An arginine, long, flexible and positively charged, sits just before a glycine in a loop of our target, Migration and invasion enhancer 1 from mosquitoes (Culicidae). Its tip can donate hydrogen bonds, while its carbon stem can rest against nonpolar groups. The binders here have never been made or tested, and their structures and binding effects are all computed predictions.

The target: MENIVKNENINVTPQTRVEIEYCNICNSKPQCLELATIIRERIPDAEVVCRSGRRGSFEVQINDTLVHSKLSSLAFPDYEQVVENVRNAKEGRPVQTVAQQPITECVVQ

The starting minibinder, 77 residues long: SEEKEEIKKEYEEWKDMLRRNVKENGFSKEKVEAFAKESSASFLQAFKEAAPDDKEEIEEFRKELDKFIEELLDELD

Predicted complex (target, then binder):
Amino acid sequence: MENIVKNENINVTPQTRVEIEYCNICNSKPQCLELATIIRERIPDAEVVCRSGRRGSFEVQINDTLVHSKLSSLAFPDYEQVVENVRNAKEGRPVQTVAQQPITECVVQ
Amino acid sequence: SEEKEEIKKEYEEWKDMLRRNVKENGFSKEKVEAFAKESSASFLQAFKEAAPDDKEEIEEFRKELDKFIEELLDELD
């Protein structure tokens, strides 16, 4: 009798919730819906909620962790970094703040 | 319409938020300009949709949007 290792059931992914606060009057709802579509296409079991909120906002939270703030950065997020953070959260890894643009620079010699 | 006045009210609140945010943070002039221009375009579009026949008011609002951006960027020098 081979009992499959039950304590190895680590493939159970936590519920991933993405909440996006957007500024309706800033016409940011289309960006929220676009990002939500991308997230759902890449990570189909993620729950994505677009909610109207503060003026100038586009605030992305993943499982109650803020990963992007337009109020703080004055920019929309890098969508690919948001998706990667959602994937990290789904896989039980820490999410990363995307308030700054990633900088990839080779060492110059 | 009532939508025009709501848009103008939300624009005033947005201006106050942006001035405060810029004062509290060290954003580059380029980043502030890009954000302000994008947001201004959205406010103008909402105003146009709310009152498409009010061409004089639309143009006056456009001038107001542009003036704010100029003033904000001057404060960043």
């Amino acid at each position: 009798m081979e009992n499959i290792v039950k304590n190895e059931n680590i493939n159970v992914t936590p519920q991933t919730r993405v909440e996006i606060e957007y500024c309706n009057i800033c016409n940011s709802k289309p960006q929220c819906l676009e990002l939500a579509t991308i997230i759902r296409e890449r990570i189909p079991d993620a729950e994505v909620v677009c909610r109207s909120g503060r003026r100038g906002s586009f605030e992305v939270q993943i499982n109650d962790t803020l990963v992007h703030s337009k109020l703080s950065s004055l920019a929309f997020p890098d969508y690919e970094q948001v998706v990667e953070n959602v994937r990290n959260a789904k896989e039980g890894r820490p999410v990363q703040t995307v308030a700054q643009q990633p900088i990839t620079e080779c060492v110059v010699q | 319409s009532e939508e025009k006045e709501e848009i103008k009210k939300e624009y005033e609140e947005w201006k106050d938020m942006l001035r405060r945010n810029v004062k509290e943070n060290g954003f580059s002039k380029e980043k502030v300009e890009a954000f302000a221009k994008e947001s201004s375009a959205s406010f103008l579009q909402a105003f146009k949709e709310a009152a498409p026949d009010d061409k004089e008011e639309i143009e006056e609002f456009r001038k107001e949007l542009d003036k704010f951006i100029e003033e904000l960027l001057d404060e960043l020098d």

This starting design, which cannot be placed reliably on the target, is our first baseline. Each design alters the current baseline and replaces it only if predicted to bind better.

## Design 1: Met17Arg

What's the binding outcome of Met17Arg, in the binder's first helix?

Prediction: No meaningful shift. A nonpolar side chain becomes a charged one, but the binder's placement is uncertain with either, so we have no contacts to compare. Met17 stays.

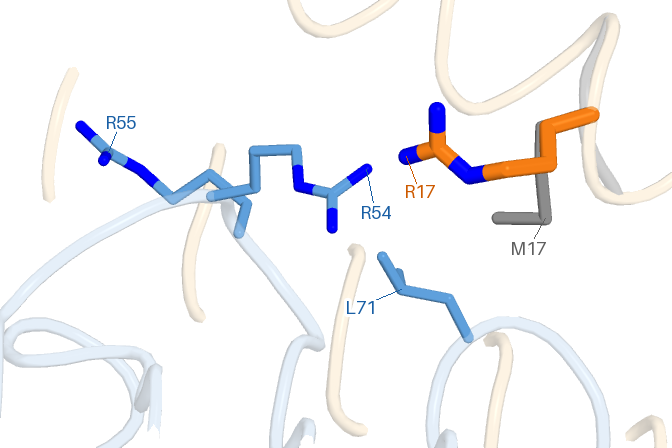
Met17Arg near target Arg54, Arg55 and Leu71, with the old binder laid onto the new pose, the old side chain gray, the new one orange and target residues blue. Throughout, dashed lines are the polar contacts of just the one model drawn; some don't hold up in repeat predictions, and the text doesn't count them.

## Design 2: Phe35Tyr

Claim: Phe35Tyr, in the second helix, makes a better binder than the baseline. Agree or disagree?

Prediction: Agree, it binds better. The binder now takes a definite position, with Tyr35 against target Gly56, Lys70 and Leu74. Tyrosine keeps the ring and adds a hydroxyl, which may suit a patch that mixes nonpolar side chains with polar backbone. This becomes the baseline.

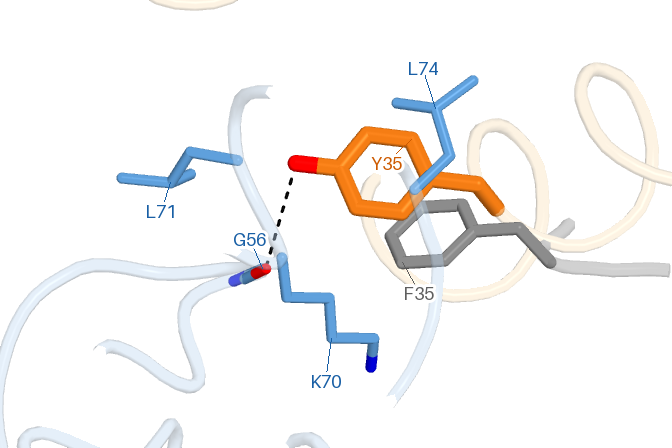
Phe35Tyr with target Gly56, Lys70, Leu71 and Leu74.

## Design 3: Asn21Gly

Could Asn21Gly, in the first helix, cost the binder some of its grip?

Prediction: Yes, the grip loosens greatly. Asn21 hydrogen-bonds to the backbone of target Leu71, and with glycine the binder's position becomes uncertain. Glycine has no side chain to make that bond, and its flexibility may also weaken the helix.

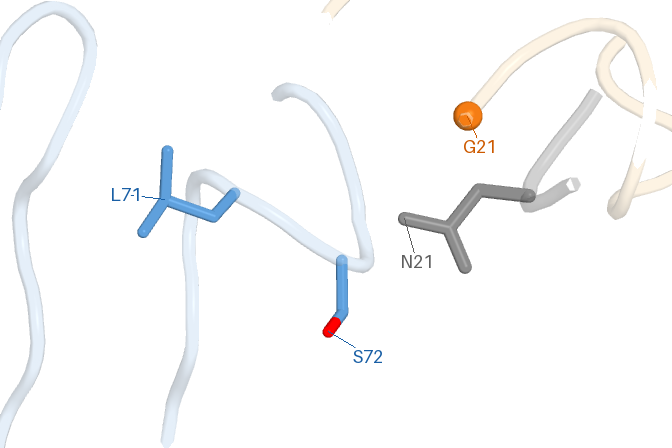
Asn21Gly beside target Leu71 and Ser72.

## Design 4: Asn21Glu

What happens to binding with Asn21Glu?

Prediction: A large reduction, and no dependable fit remains. Asparagine's amide can donate a hydrogen bond, whereas charged glutamate only accepts them and reaches farther. Either difference could spoil the link to the backbone of target Leu71.

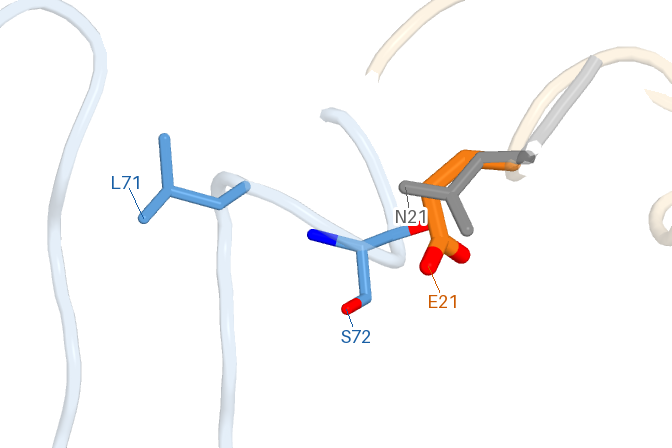
Asn21Glu laid onto the earlier pose, beside target Leu71 and Ser72.

## Design 5: Ala46Val

Claim: Ala46Val, in the binder's second helix, improves on the baseline. Agree or disagree?

Prediction: Disagree; binding is about equal. Alanine only grazes target Ile25 and Arg55, while the larger valine rests against Arg55. Extra nonpolar contact here apparently buys little, so Ala46 stays.

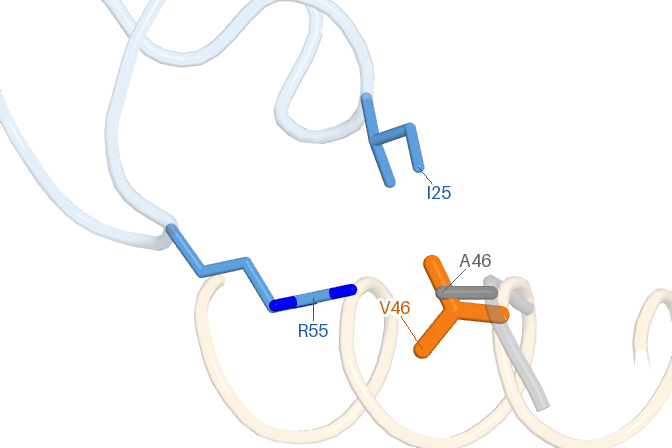
Ala46Val with target Ile25 and Arg55.

## Design 6: Asn21Tyr

Could Asn21Tyr weaken the binder's hold on the target?

Prediction: Yes, the hold loosens. The small amide that bonds to target Leu71 gives way to a bulky ring, and the binder loses its clear placement. Tyrosine can form hydrogen bonds too, but probably not with the same geometry.

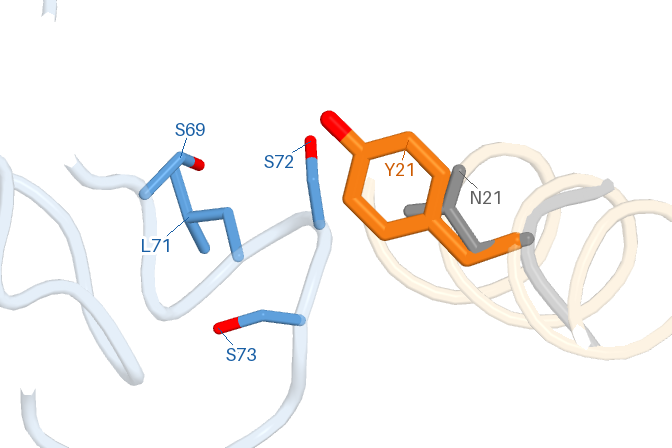
Asn21Tyr laid onto the earlier pose, near target Ser69, Leu71, Ser72 and Ser73.

## Design 7: Asn21His

What's the binding outcome of Asn21His?

Prediction: A large reduction, with the complex left ill-defined. Histidine sometimes stands in for asparagine, but its ring may put the polar atoms in the wrong place for the backbone of target Leu71. The baseline keeps Asn21.

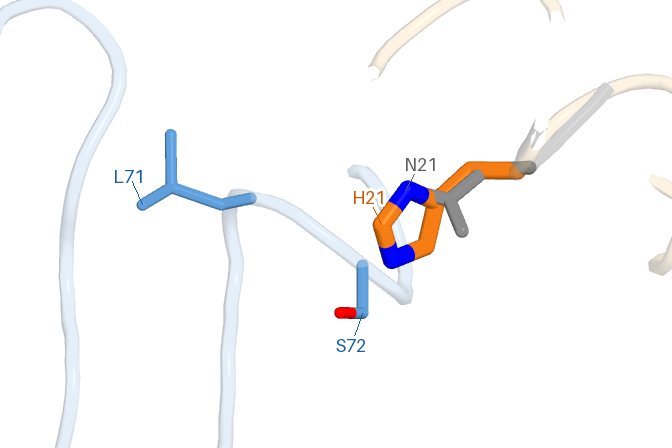
Asn21His laid onto the earlier pose, beside target Leu71 and Ser72.

## Design 8: Phe27Arg

Claim: Phe27Arg, in the loop between the first two helices, gives a better binder. Agree or disagree?

Prediction: Disagree; it binds worse. Phe27 lies against target Ser73 and Leu74, and the arginine design finds no settled position. A charged group is probably a poor replacement for a nonpolar ring beside leucine.

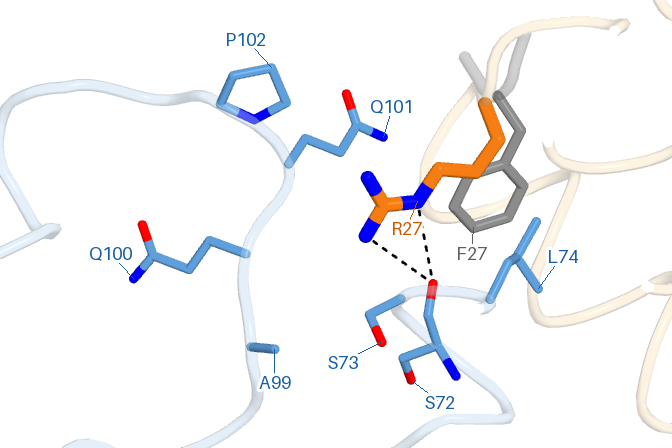
Phe27Arg with target residues including Ser73, Leu74 and Gln100.

## Design 9: Phe27Met

Could Phe27Met cost the binder some of its grip?

Prediction: Yes, the grip loosens sharply, and the binder can no longer be located with confidence. Methionine is nonpolar too, so greasiness alone seems insufficient beside target Ser73 and Leu74. Its flexible chain may lack the firm shape this contact needs.

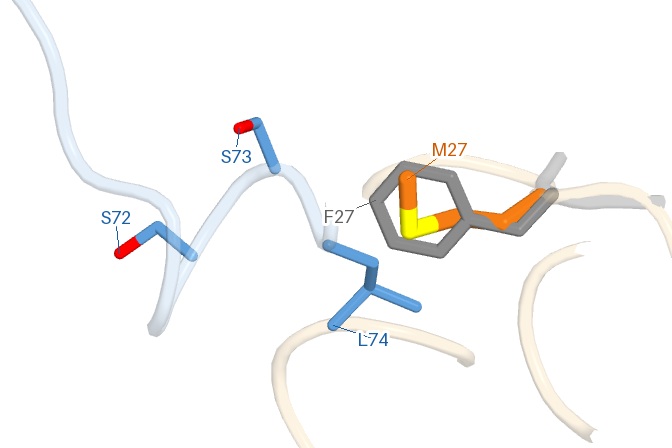
Phe27Met laid onto the earlier pose, near target Ser72, Ser73 and Leu74.

## Design 10: Ala46Ser

What does Ala46Ser, in the second helix, do to binding?

Prediction: A large improvement. Where alanine only brushes target Ile25 and Arg55, serine hydrogen-bonds to Arg55. A small hydroxyl seems to suit this arginine better than valine's bulk does. Other gains may contribute: binder Ser42 now bonds to Arg55 through both side chain and backbone, and binder Asn21 adds a bond to the backbone of target Ser72. The baseline is now Phe35Tyr + Ala46Ser.

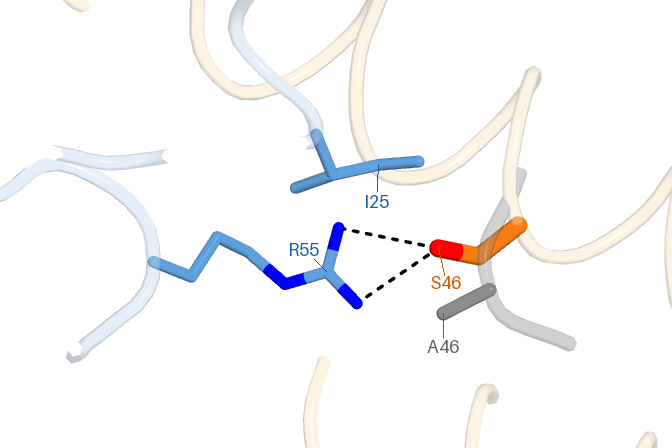
Ala46Ser with target Ile25 and Arg55.

## Design 11: Tyr35His

Claim: the Tyr35His design is a better binder than this new baseline. Agree or disagree?

Prediction: Disagree; it binds far worse. Tyr35 leans on target Lys70 and Leu74, while histidine leaves the binder's placement in doubt. Its smaller, more polar ring probably covers the leucine and the lysine's carbon stem less well.

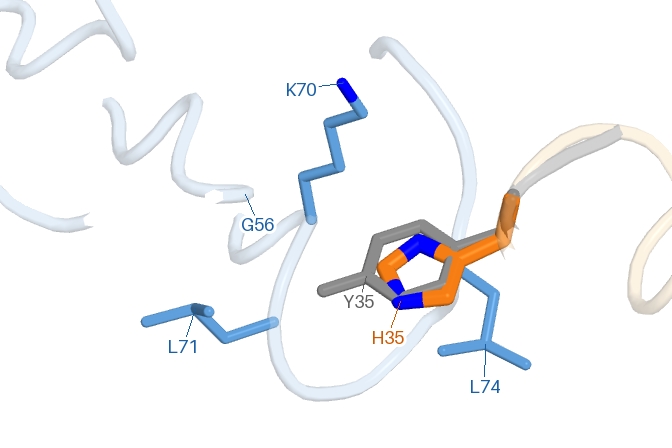
Tyr35His laid onto the earlier pose, with target Gly56, Lys70, Leu71 and Leu74.

## Design 12: Val32Ile

Could Val32Ile, in the second helix, loosen the binder's grip?

Prediction: Yes, the grip weakens. Both side chains merely skim target Leu74, so the local contacts do not explain the result. Elsewhere, binder Asn21 loses its bond to the backbone of target Ser72, which may reflect a small shift caused by the added bulk.

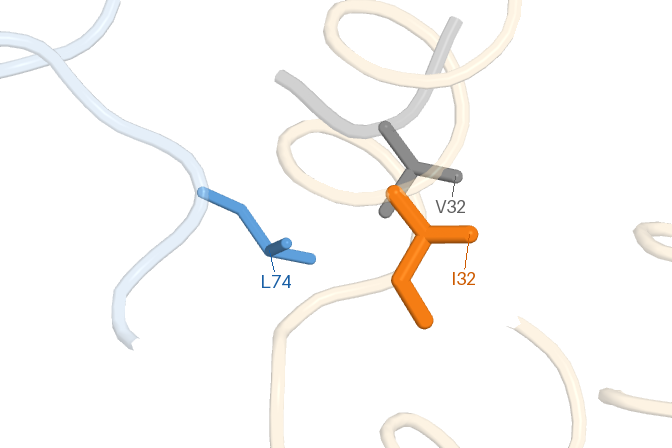
Val32Ile beside target Leu74.

## Design 13: Tyr35Phe

What's the binding outcome of Tyr35Phe, which restores the binder's original residue?

Prediction: No meaningful shift. Phenylalanine keeps the contacts with target Lys70 and Leu74 and also reaches Ile103. With Ser46 in the binder, the ring appears to be enough, so the hydroxyl's benefit in Design 2 seems to depend on context. The baseline keeps Tyr35.

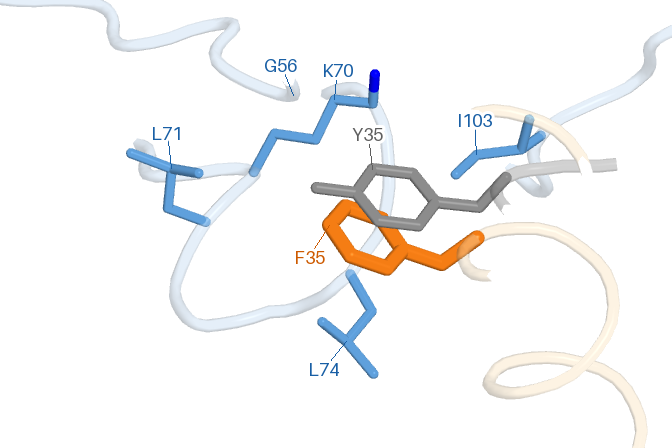
Tyr35Phe with target Gly56, Lys70, Leu71, Leu74 and Ile103.

## Design 14: Asn21Tyr

Claim: with Ser46 now present, Asn21Tyr makes a better binder. Agree or disagree?

Prediction: Disagree; it binds worse. Asparagine bonds to the backbone of target Leu71 and Ser72. Tyrosine keeps the Ser72 bond and presses against Ser72 and Leu74, but gives up the Leu71 bond. Binder Leu18 also loses target Leu74, while binder Lys31 meets target Ala75. The new contacts apparently fail to repay the losses.

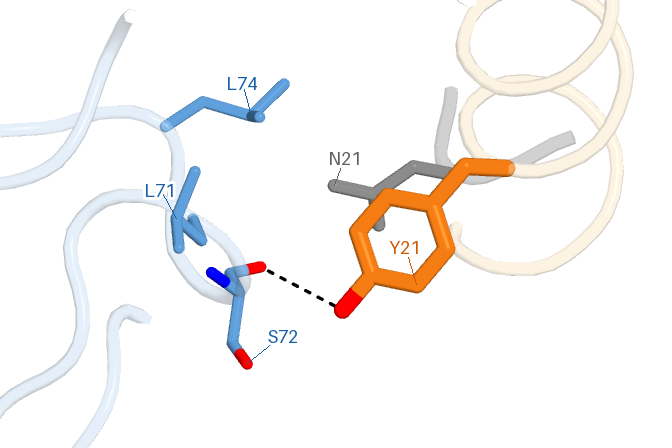
Asn21Tyr with target Leu71, Ser72 and Leu74.

## Design 15: Tyr35Lys

Could Tyr35Lys cost the binder some of its hold?

Prediction: Yes, a great deal, and no trustworthy arrangement emerges. Lysine removes the ring that covers target Lys70 and Leu74, and it brings a positive charge that Lys70 may repel.

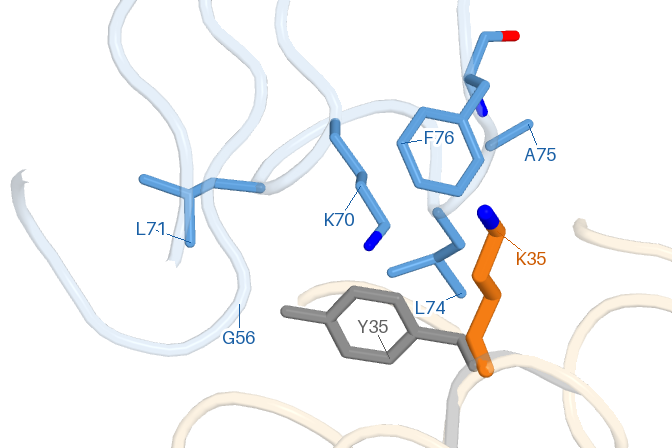
Tyr35Lys laid onto the earlier pose, with target residues including Gly56, Lys70 and Leu74.

## Design 16: Phe43Asn

How does binding respond to Phe43Asn, in the binder's second helix?

Prediction: A large reduction. Phe43 rests against target Arg55, and with asparagine the binder has no clear seat. A broad ring probably supports the arginine in a way a short amide cannot, and it may also steady the binder's own fold.

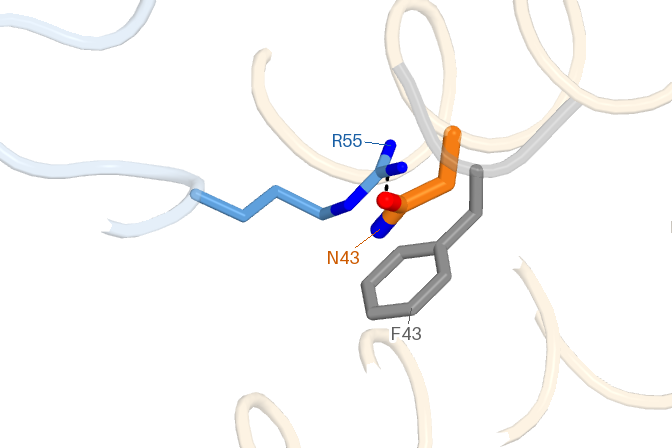
Phe43Asn beside target Arg55.

## Design 17: Ser42Ala

Claim: Ser42Ala, in the second helix, makes a better binder than the baseline. Agree or disagree?

Prediction: Agree, it binds better. Serine touches target Ile25 and Cys26 and hydrogen-bonds to Arg55; alanine gives up those bonds and nestles against Ile25 and Arg55. Binder Glu10 now meets target Arg54 and bonds to the backbone of Arg55, and binder Tyr35 regains target Gly56, although binder Asn21 loses its bond to target Ser72.

Why might giving up hydrogen bonds help? Alanine favors helices and suits a nonpolar neighbor, and it may let the arginine loop settle differently. The baseline becomes Phe35Tyr + Ser42Ala + Ala46Ser.

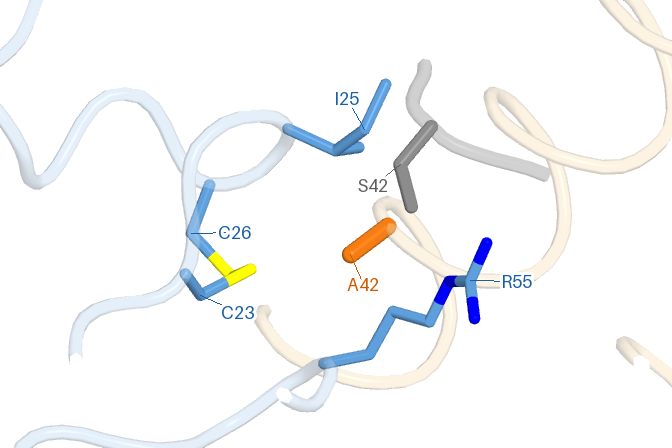
Ser42Ala with target Cys23, Ile25, Cys26 and Arg55.

## Design 18: Phe27Ile

Could Phe27Ile, in the binder's loop, cost it some grip?

Prediction: No, the grip stays about as before. Isoleucine keeps the contact with target Leu74 but not Ser73. Binder Val32 closes in on Leu74, while binder Ala42 loses target Ile25. A stiff, branched side chain may serve here better than methionine, though those designs start from different baselines. Phe27 stays.

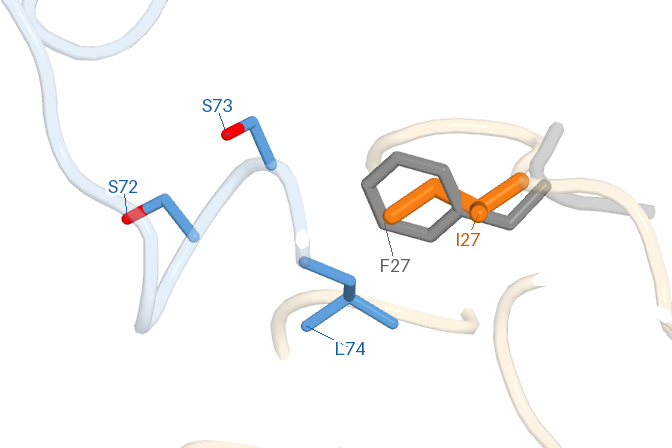
Phe27Ile near target Ser72, Ser73 and Leu74, with the old binder laid onto the new pose.

## Design 19: Ser39Phe

What's the binding outcome of Ser39Phe, in the binder's second helix?

Prediction: A large reduction. Serine makes only glancing contact with target Gly56, and phenylalanine leaves the binder without a reliable position. A light contact need not mean spare room, and the ring probably crowds the target's loop.

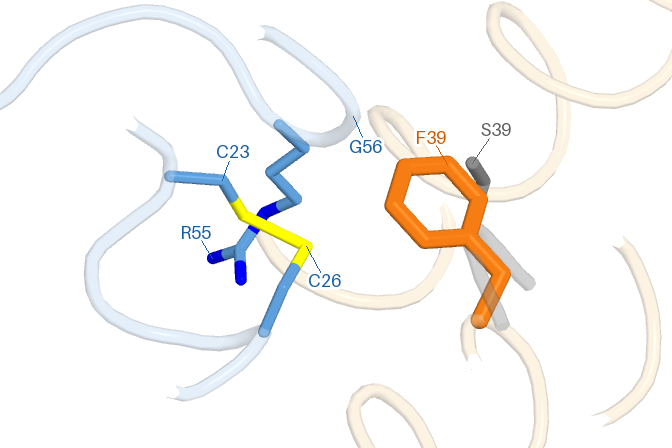
Ser39Phe with target Cys23, Cys26, Arg55 and Gly56.

## What does this target want?

The best design overall is Design 17, carrying Phe35Tyr + Ser42Ala + Ala46Ser. Its interface is modelled with confidence, and it is predicted to bind far better than the start.

Its sequence: SEEKEEIKKEYEEWKDMLRRNVKENGFSKEKVEAYAKESSAAFLQSFKEAAPDDKEEIEEFRKELDKFIEELLDELD

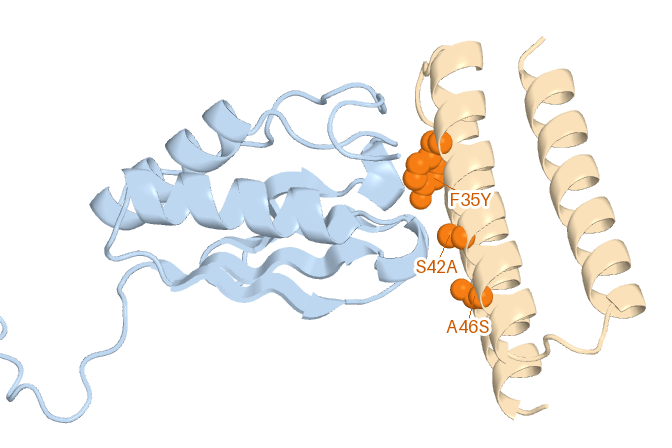
The whole final complex, with the target pale blue, the binder pale orange and the side chains changed by Phe35Tyr + Ser42Ala + Ala46Ser as orange spheres.

The predictions favor a binder that serves both sides of target Arg55's chemistry. On the binder, a small nonpolar Ala42 and an aromatic Phe43 lie against it, a small hydroxyl at Ser46 hydrogen-bonds to it, and an acidic Glu10 forms a salt bridge. Nearby, binder Ala42 and Gln45 cover target Ile25.

Along the target's stretch from Lys70 to Leu74, they favor asparagine at binder position 21 for the Leu71 backbone, tyrosine or phenylalanine at 35, and phenylalanine or isoleucine at 27. In the final model, binder Met17 and Leu18 also cover target Leu71 and Leu74 respectively, binder Glu38 pairs with target Lys70, and binder Lys31 bonds to target Gln100 and the Ser73 backbone. No design isolates the worth of these supporting contacts, or of Glu10's.

The predictions argue against replacing binder Asn21, putting histidine or lysine at 35, placing long flexible chains at 27, trading the ring at 43 for a small polar group, or adding bulk at 32 or 39. They favor keeping those aromatic and nonpolar contacts while positions 39, 42 and 46 stay small beside the target's arginine loop.